How do you grip a protein surface covered in arginine, lysine, glutamate and glutamine? These long, flexible side chains are comfortable in water, and a binder has to make up for the water it takes away. That is the problem posed by this largely helical site on a DUF4332 domain-containing protein from the Terrabacteria group. Our binder is an antibody Fv, a pair of heavy and light variable domains. All structures and effects described here come from computation, with nothing measured by experiment.

The target, possibly one domain of the full protein: MKRVEARTLRKTGVRTTEKLLKRAGTRSGRRELASATGLPERSILTWVNRADLMRVKGIGEEYSDLLEAAGVETCKELRNRNAQSLLGRMTQINSKKRLVRRLPTEVMVRRWVDHAKELPPAVSH

The starting antibody: VH: QVQLVQSGAEVKKPGASVKVSCKASGYTYTHSGTNWMRQAPGQGLEWMGWIDISDGDTTYADKFQGRVTFTLDTSISTAYMELSRLRSDDTAVYYCARDDPNGETPFAYWGQGTLVTVSS VL: DVVMTQSPLSLPVTLGQPASISCRSSQSLVVSPTVTLLHWYLQKPGQSPQLLIYLASNRASGVPDRFSGSGSGTDFTLKISRVEAEDVGVYYCMQGKYLPFTFGQGTKLEIK

Residues are numbered sequentially along each chain, without an antibody numbering scheme.

The first step is light S32L. Ser32, in the light chain's first binding loop, rests against the target's Glu106 and hydrogen bonds to it. Predicted binding after S32L is far worse than that of the starting design. The variant has no reliable pose, so its contacts are unknown. Leucine cannot supply serine's hydrogen bond, and its greasy bulk probably sits poorly beside a carboxylate.

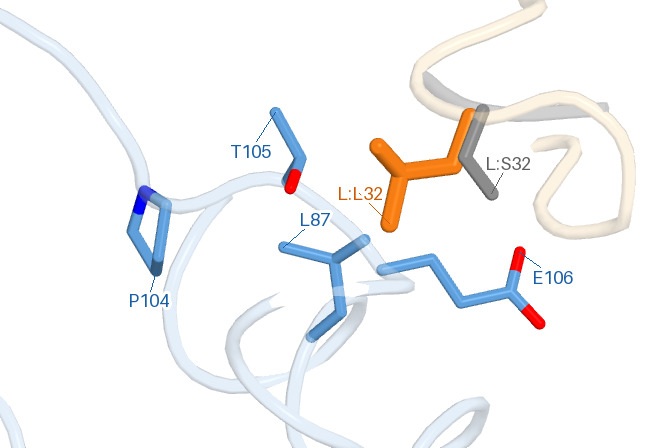
Light S32L laid onto the earlier pose near target Leu87, Pro104, Thr105 and Glu106, with the old side chain gray, the new one orange and target residues blue. These views use one predicted model apiece and draw its polar contacts as dashes; some don't hold up in repeat predictions, and the text doesn't count them.

Next, heavy W50Q replaces a tryptophan in the second heavy loop that lies against target Ile93, Lys96 and Lys97. Benchmarked against the best design so far, still the start, the variant ranks lower for predicted binding. Gln50 only grazes target Gln92. Heavy Asp57 and Thr59 pick up polar contacts with target Lys96, but these apparently cannot make up for a broad ring covering the isoleucine and the lysines' hydrocarbon stems.

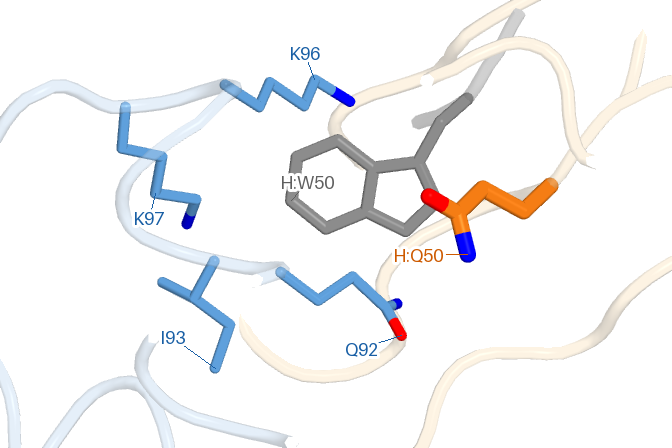
Heavy W50Q, with target Gln92, Ile93, Lys96 and Lys97.

Heavy W50K puts a lysine in place of that same ring, facing target Ile93, Lys96 and Lys97. In this variant, modelled recognition of the target is poorer. Lys50 finds no lasting partner, and the salt bridge from heavy Glu104 to target Arg81 is among the contacts lost elsewhere. Repulsion between lysines may contribute, but neutral glutamine also falls short, so the missing ring is the simpler explanation.

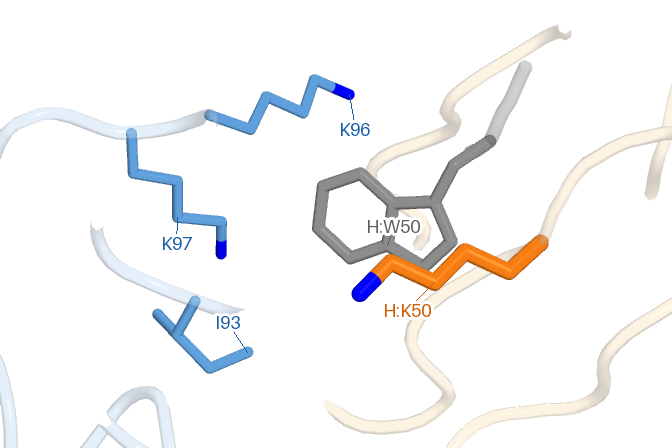
Heavy W50K, with target Ile93, Lys96 and Lys97.

The following step combines heavy H31A, D99Y and P106A. His31, in the first loop, touches target Gly71, hydrogen bonds to Glu73 and has a backbone hydrogen bond with Arg89. In the third loop, Asp99 forms a salt bridge with target Arg89, while Pro106 skims target Gln92. Computed binding is on par with that of the best design so far, and the replacements are not kept.

Ala31 retains only the Gly71 contact and Ala106 has no steady partner, but Tyr99 lies against Arg89 and hydrogen bonds to both it and Gln92. The antibody also shifts, moving heavy Trp50 off the target lysines and onto Gln92. Gains and losses may cancel, so the tie does not show that each replacement is harmless alone.

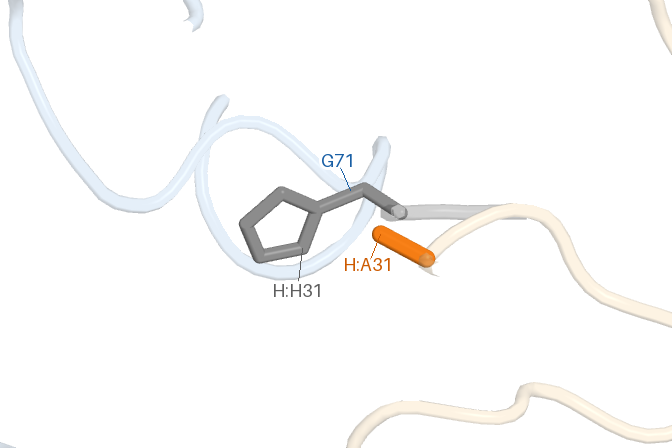
Heavy H31A beside target Gly71, with the old binder laid onto the new pose.

Heavy S32L and G103I now arrive with light T34S. Both heavy residues just brush target Arg89, whereas light Thr34 leans on target Gln84 and hydrogen bonds to it and to Glu106. Against the best design so far, this variant ranks far lower for predicted binding. No dependable pose emerges. Added bulk near Arg89, lost glycine flexibility or the missing threonine methyl could each matter, and this step cannot separate them.

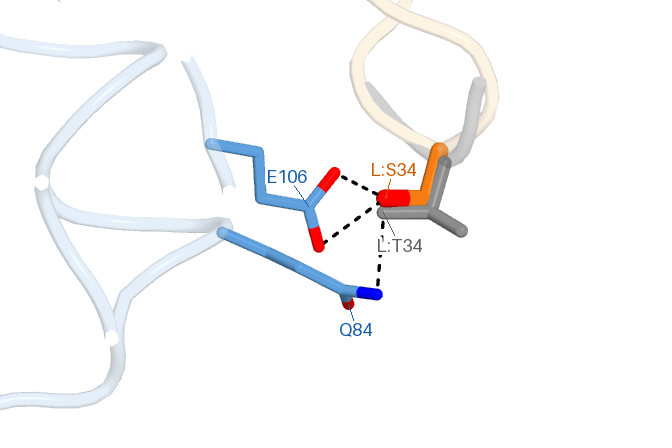
Light T34S, with target Gln84 and Glu106.

Light L55N changes a leucine in the second light loop that makes only glancing contact with target Gln84 and Ser85. Recognition of the target is predicted to be poorer. Asn55 touches the same pair just as lightly, and heavy Asn102 even gains packing against target Arg81. The contacts do not explain this drop.

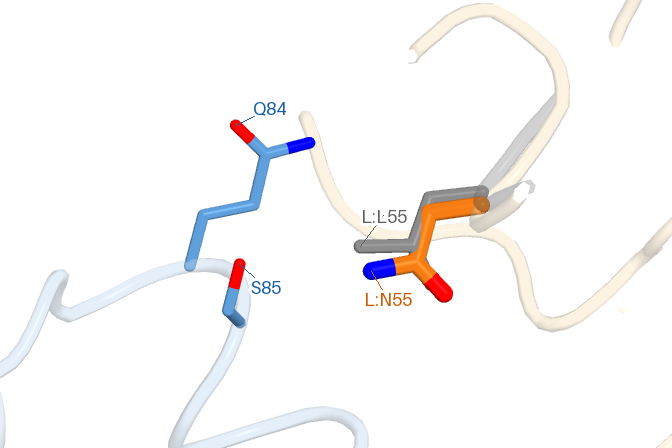
Light L55N, with target Gln84 and Ser85.

Light S32E returns to the serine that hydrogen bonds to target Glu106. Expected binding after this replacement is worse than that of the best design so far, and the variant cannot be placed on the target with confidence. Two neighboring carboxylates would tend to repel. Taken with the leucine result, this suggests that the position suits a small hydrogen bond donor.

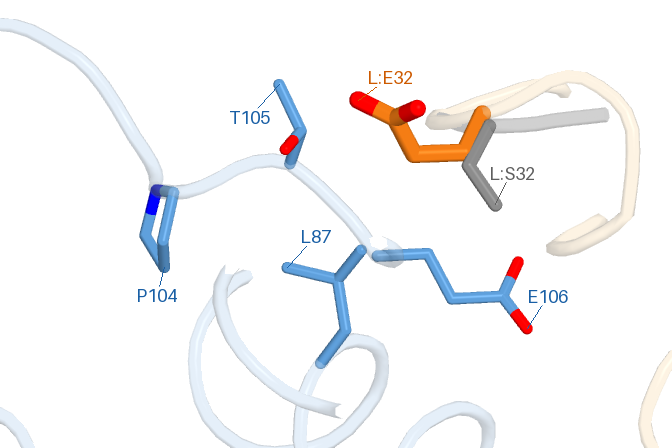
Light S32E, with target Leu87, Pro104, Thr105 and Glu106.

Further along that loop, light T34H replaces the threonine that hydrogen bonds to target Gln84 and Glu106. The variant ranks about equally with the best design so far for predicted binding, so threonine stays. His34 lies against both target residues and hydrogen bonds to Glu106, including through the backbone, but gives up the bond to Gln84. It looks like an even trade at a position with room for a larger polar group.

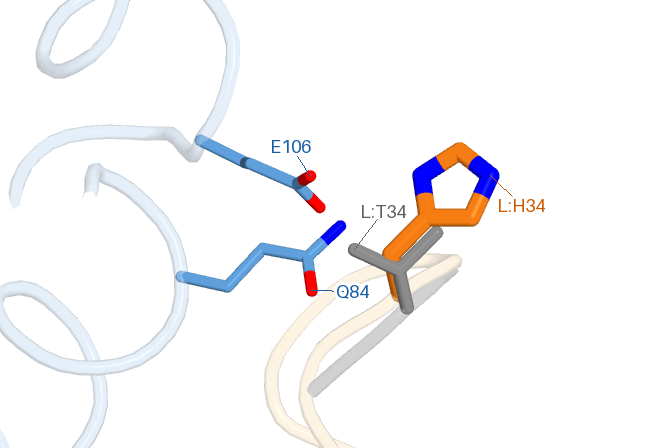
Light T34H, with target Gln84 and Glu106.

The next step joins heavy D99Q to light L37V and L55G. Heavy Asp99 pairs with target Arg89, light Leu37 covers target Gly88 and Thr91, and light Leu55 skims target Gln84 and Ser85. Modelled recognition is far poorer, with no trustworthy pose to inspect. Removing a charge while shortening two leucines plausibly costs both attraction and fit, though no single replacement can be blamed.

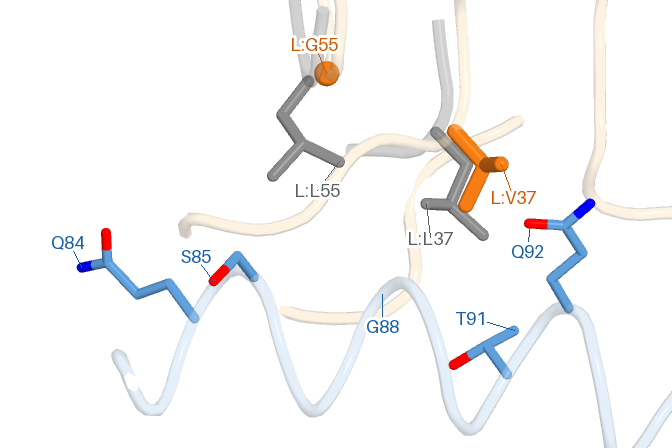
Light L37V and L55G, with target Gln84, Ser85, Gly88, Thr91 and Gln92.

Heavy S32W, W50E and N102W alter all three heavy loops. Ser32 brushes target Arg89, Trp50 covers target Ile93, Lys96 and Lys97, and Asn102 has a backbone hydrogen bond with target Arg81. Predicted binding after these replacements is worse than that of the best design so far.

Trp32 spreads over target Ala70, Gly71 and Arg89, Glu50 forms a salt bridge with Lys96, and Trp102 keeps the backbone bond. Meanwhile, light Leu99 and Phe101 lose their packing against target Ser95 and Lys96. The result fits the earlier cost of removing Trp50, although the other replacements may share responsibility.

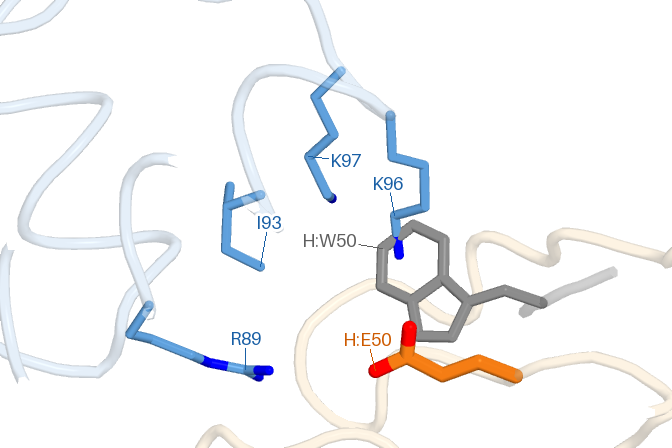
Heavy W50E, with target Arg89, Ile93, Lys96 and Lys97.

Heavy S32D changes only the serine at the edge of target Arg89. Benchmarked against the start, the variant ranks higher for predicted binding and becomes the best design so far. Asp32 forms a salt bridge with Arg89, which heavy Asp99 already engages. A short acidic side chain seems to turn a passing contact into a useful charge pair, outweighing the packing lost between heavy Asp52 and target Lys97.

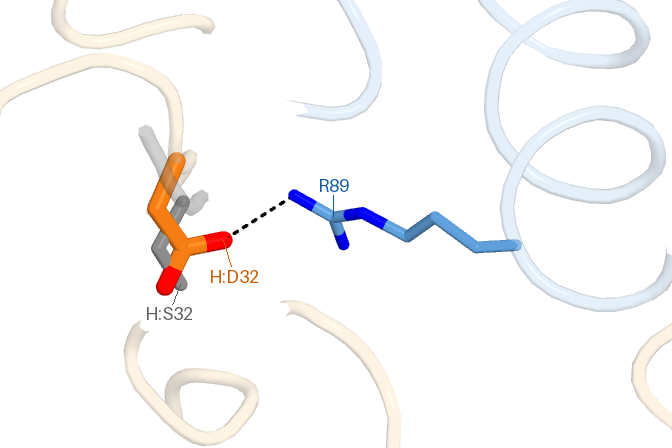
Heavy S32D, with target Arg89.

With Asp32 carried forward, heavy N102L replaces the asparagine that has a backbone hydrogen bond with target Arg81. Computed recognition is essentially unchanged, and the replacement is set aside. Leu102 makes the same bond, as tryptophan does at this position, which makes sense for an interaction that needs no particular side chain.

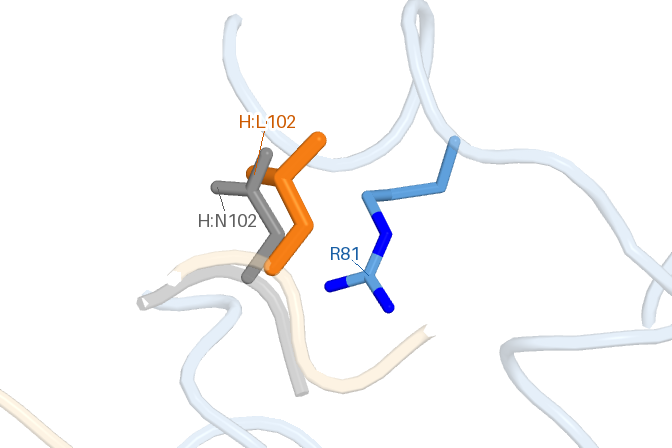
Heavy N102L, with target Arg81.

Another step on the Asp32 design combines heavy N102L and E104S with light G96S. Heavy Asn102 has its backbone bond with target Arg81, while heavy Glu104 forms a salt bridge with that arginine and rests on target Ser85. Gly96, in the third light loop, scarcely reaches target Gln92. Predicted binding is better than that of the best design so far, and all three replacements are kept.

Leu102 holds the backbone bond and now also lies against Arg81. Ser104 gives up the salt bridge and hydrogen bonds to Ser85, and light Ser96 both touches and hydrogen bonds to Gln92. Short, well-placed polar groups may be worth more here than the lost charge pair. N102L alone makes little difference, so the gain presumably needs one or both serines, perhaps in concert with the leucine.

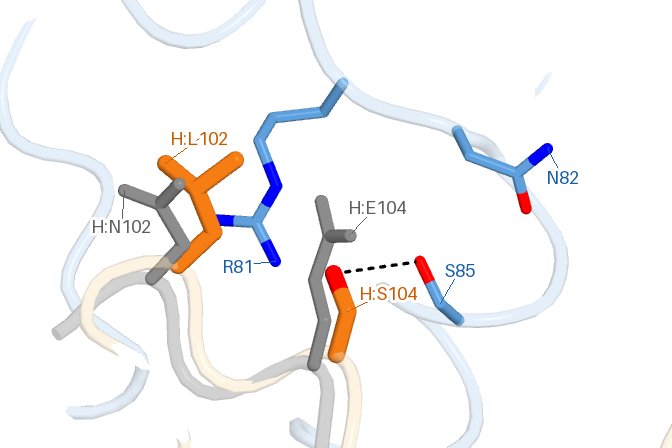
Heavy E104S and N102L, with target Arg81, Asn82 and Ser85.

On that background, heavy G103R replaces the glycine between Leu102 and Ser104, which only grazes target Arg89. Against the best design so far, the variant ranks higher for predicted binding, and the replacement is kept. Arg103 itself merely brushes target Ser85, so its own contacts do not explain the gain. Nearby, heavy Pro101 gains a backbone hydrogen bond with target Arg81 and packing against Arg89, and heavy Ser104 settles onto Ser85. Light Phe101 loses contact with target Gln92. Replacing a flexible glycine may favor a loop shape that seats its neighbors better.

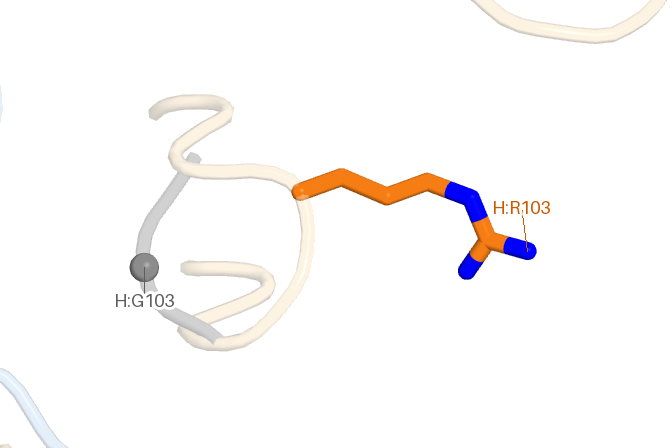
Heavy G103R, with the old binder laid onto the new pose and no target residue close enough to be drawn.

The best design overall carries heavy S32D, N102L, G103R and E104S together with light G96S. Its predicted binding is far better than that of the start, and its interface is modelled with confidence.

Its sequence: VH: QVQLVQSGAEVKKPGASVKVSCKASGYTYTHDGTNWMRQAPGQGLEWMGWIDISDGDTTYADKFQGRVTFTLDTSISTAYMELSRLRSDDTAVYYCARDDPLRSTPFAYWGQGTLVTVSS VL: DVVMTQSPLSLPVTLGQPASISCRSSQSLVVSPTVTLLHWYLQKPGQSPQLLIYLASNRASGVPDRFSGSGSGTDFTLKISRVEAEDVGVYYCMQSKYLPFTFGQGTKLEIK

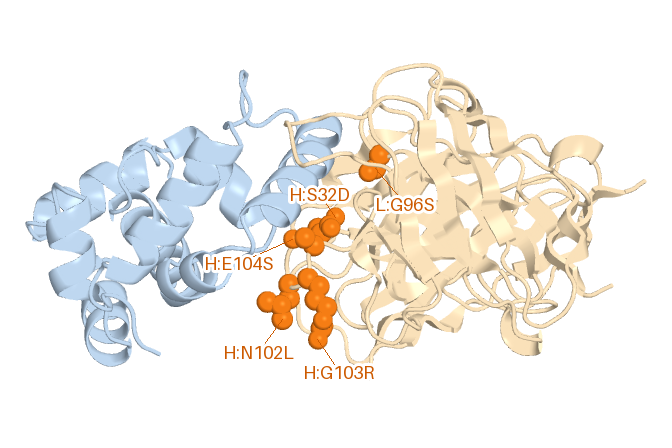
The whole final complex, with the target pale blue, the binder pale orange and side chains that differ from the start as orange spheres.

So what does this target want? The predictions favor short acidic side chains facing its basic residues, with heavy Asp32 and Asp99 at target Arg89, and heavy Asp52, Asp55 and Asp57 around target Lys97. They also favor nonpolar cover. Heavy Trp50 provides a broad ring against target Lys96 and Lys97, helped at Lys96 by light Leu99 and Phe101, while light Leu37 lies over target Gly88, Thr91 and Gln92.

Compact polar residues fill out the interface: light Ser32 and Thr34 at target Glu106, heavy His31 at target Glu73 and, as part of a combination, light Ser96 at target Gln92 and heavy Ser104 at target Ser85. Light position 34 also accepts histidine, heavy 102 takes asparagine or leucine, and heavy 103 does better with arginine than glycine, probably indirectly.

The predictions argue against putting a bulky greasy or acidic residue at light 32, exchanging light Leu55 for asparagine, or trading heavy Trp50 for a flexible polar or charged side chain. Even on a site this charged, they favor a binder that covers the lysines' hydrocarbon stems as well as pairing with their tips.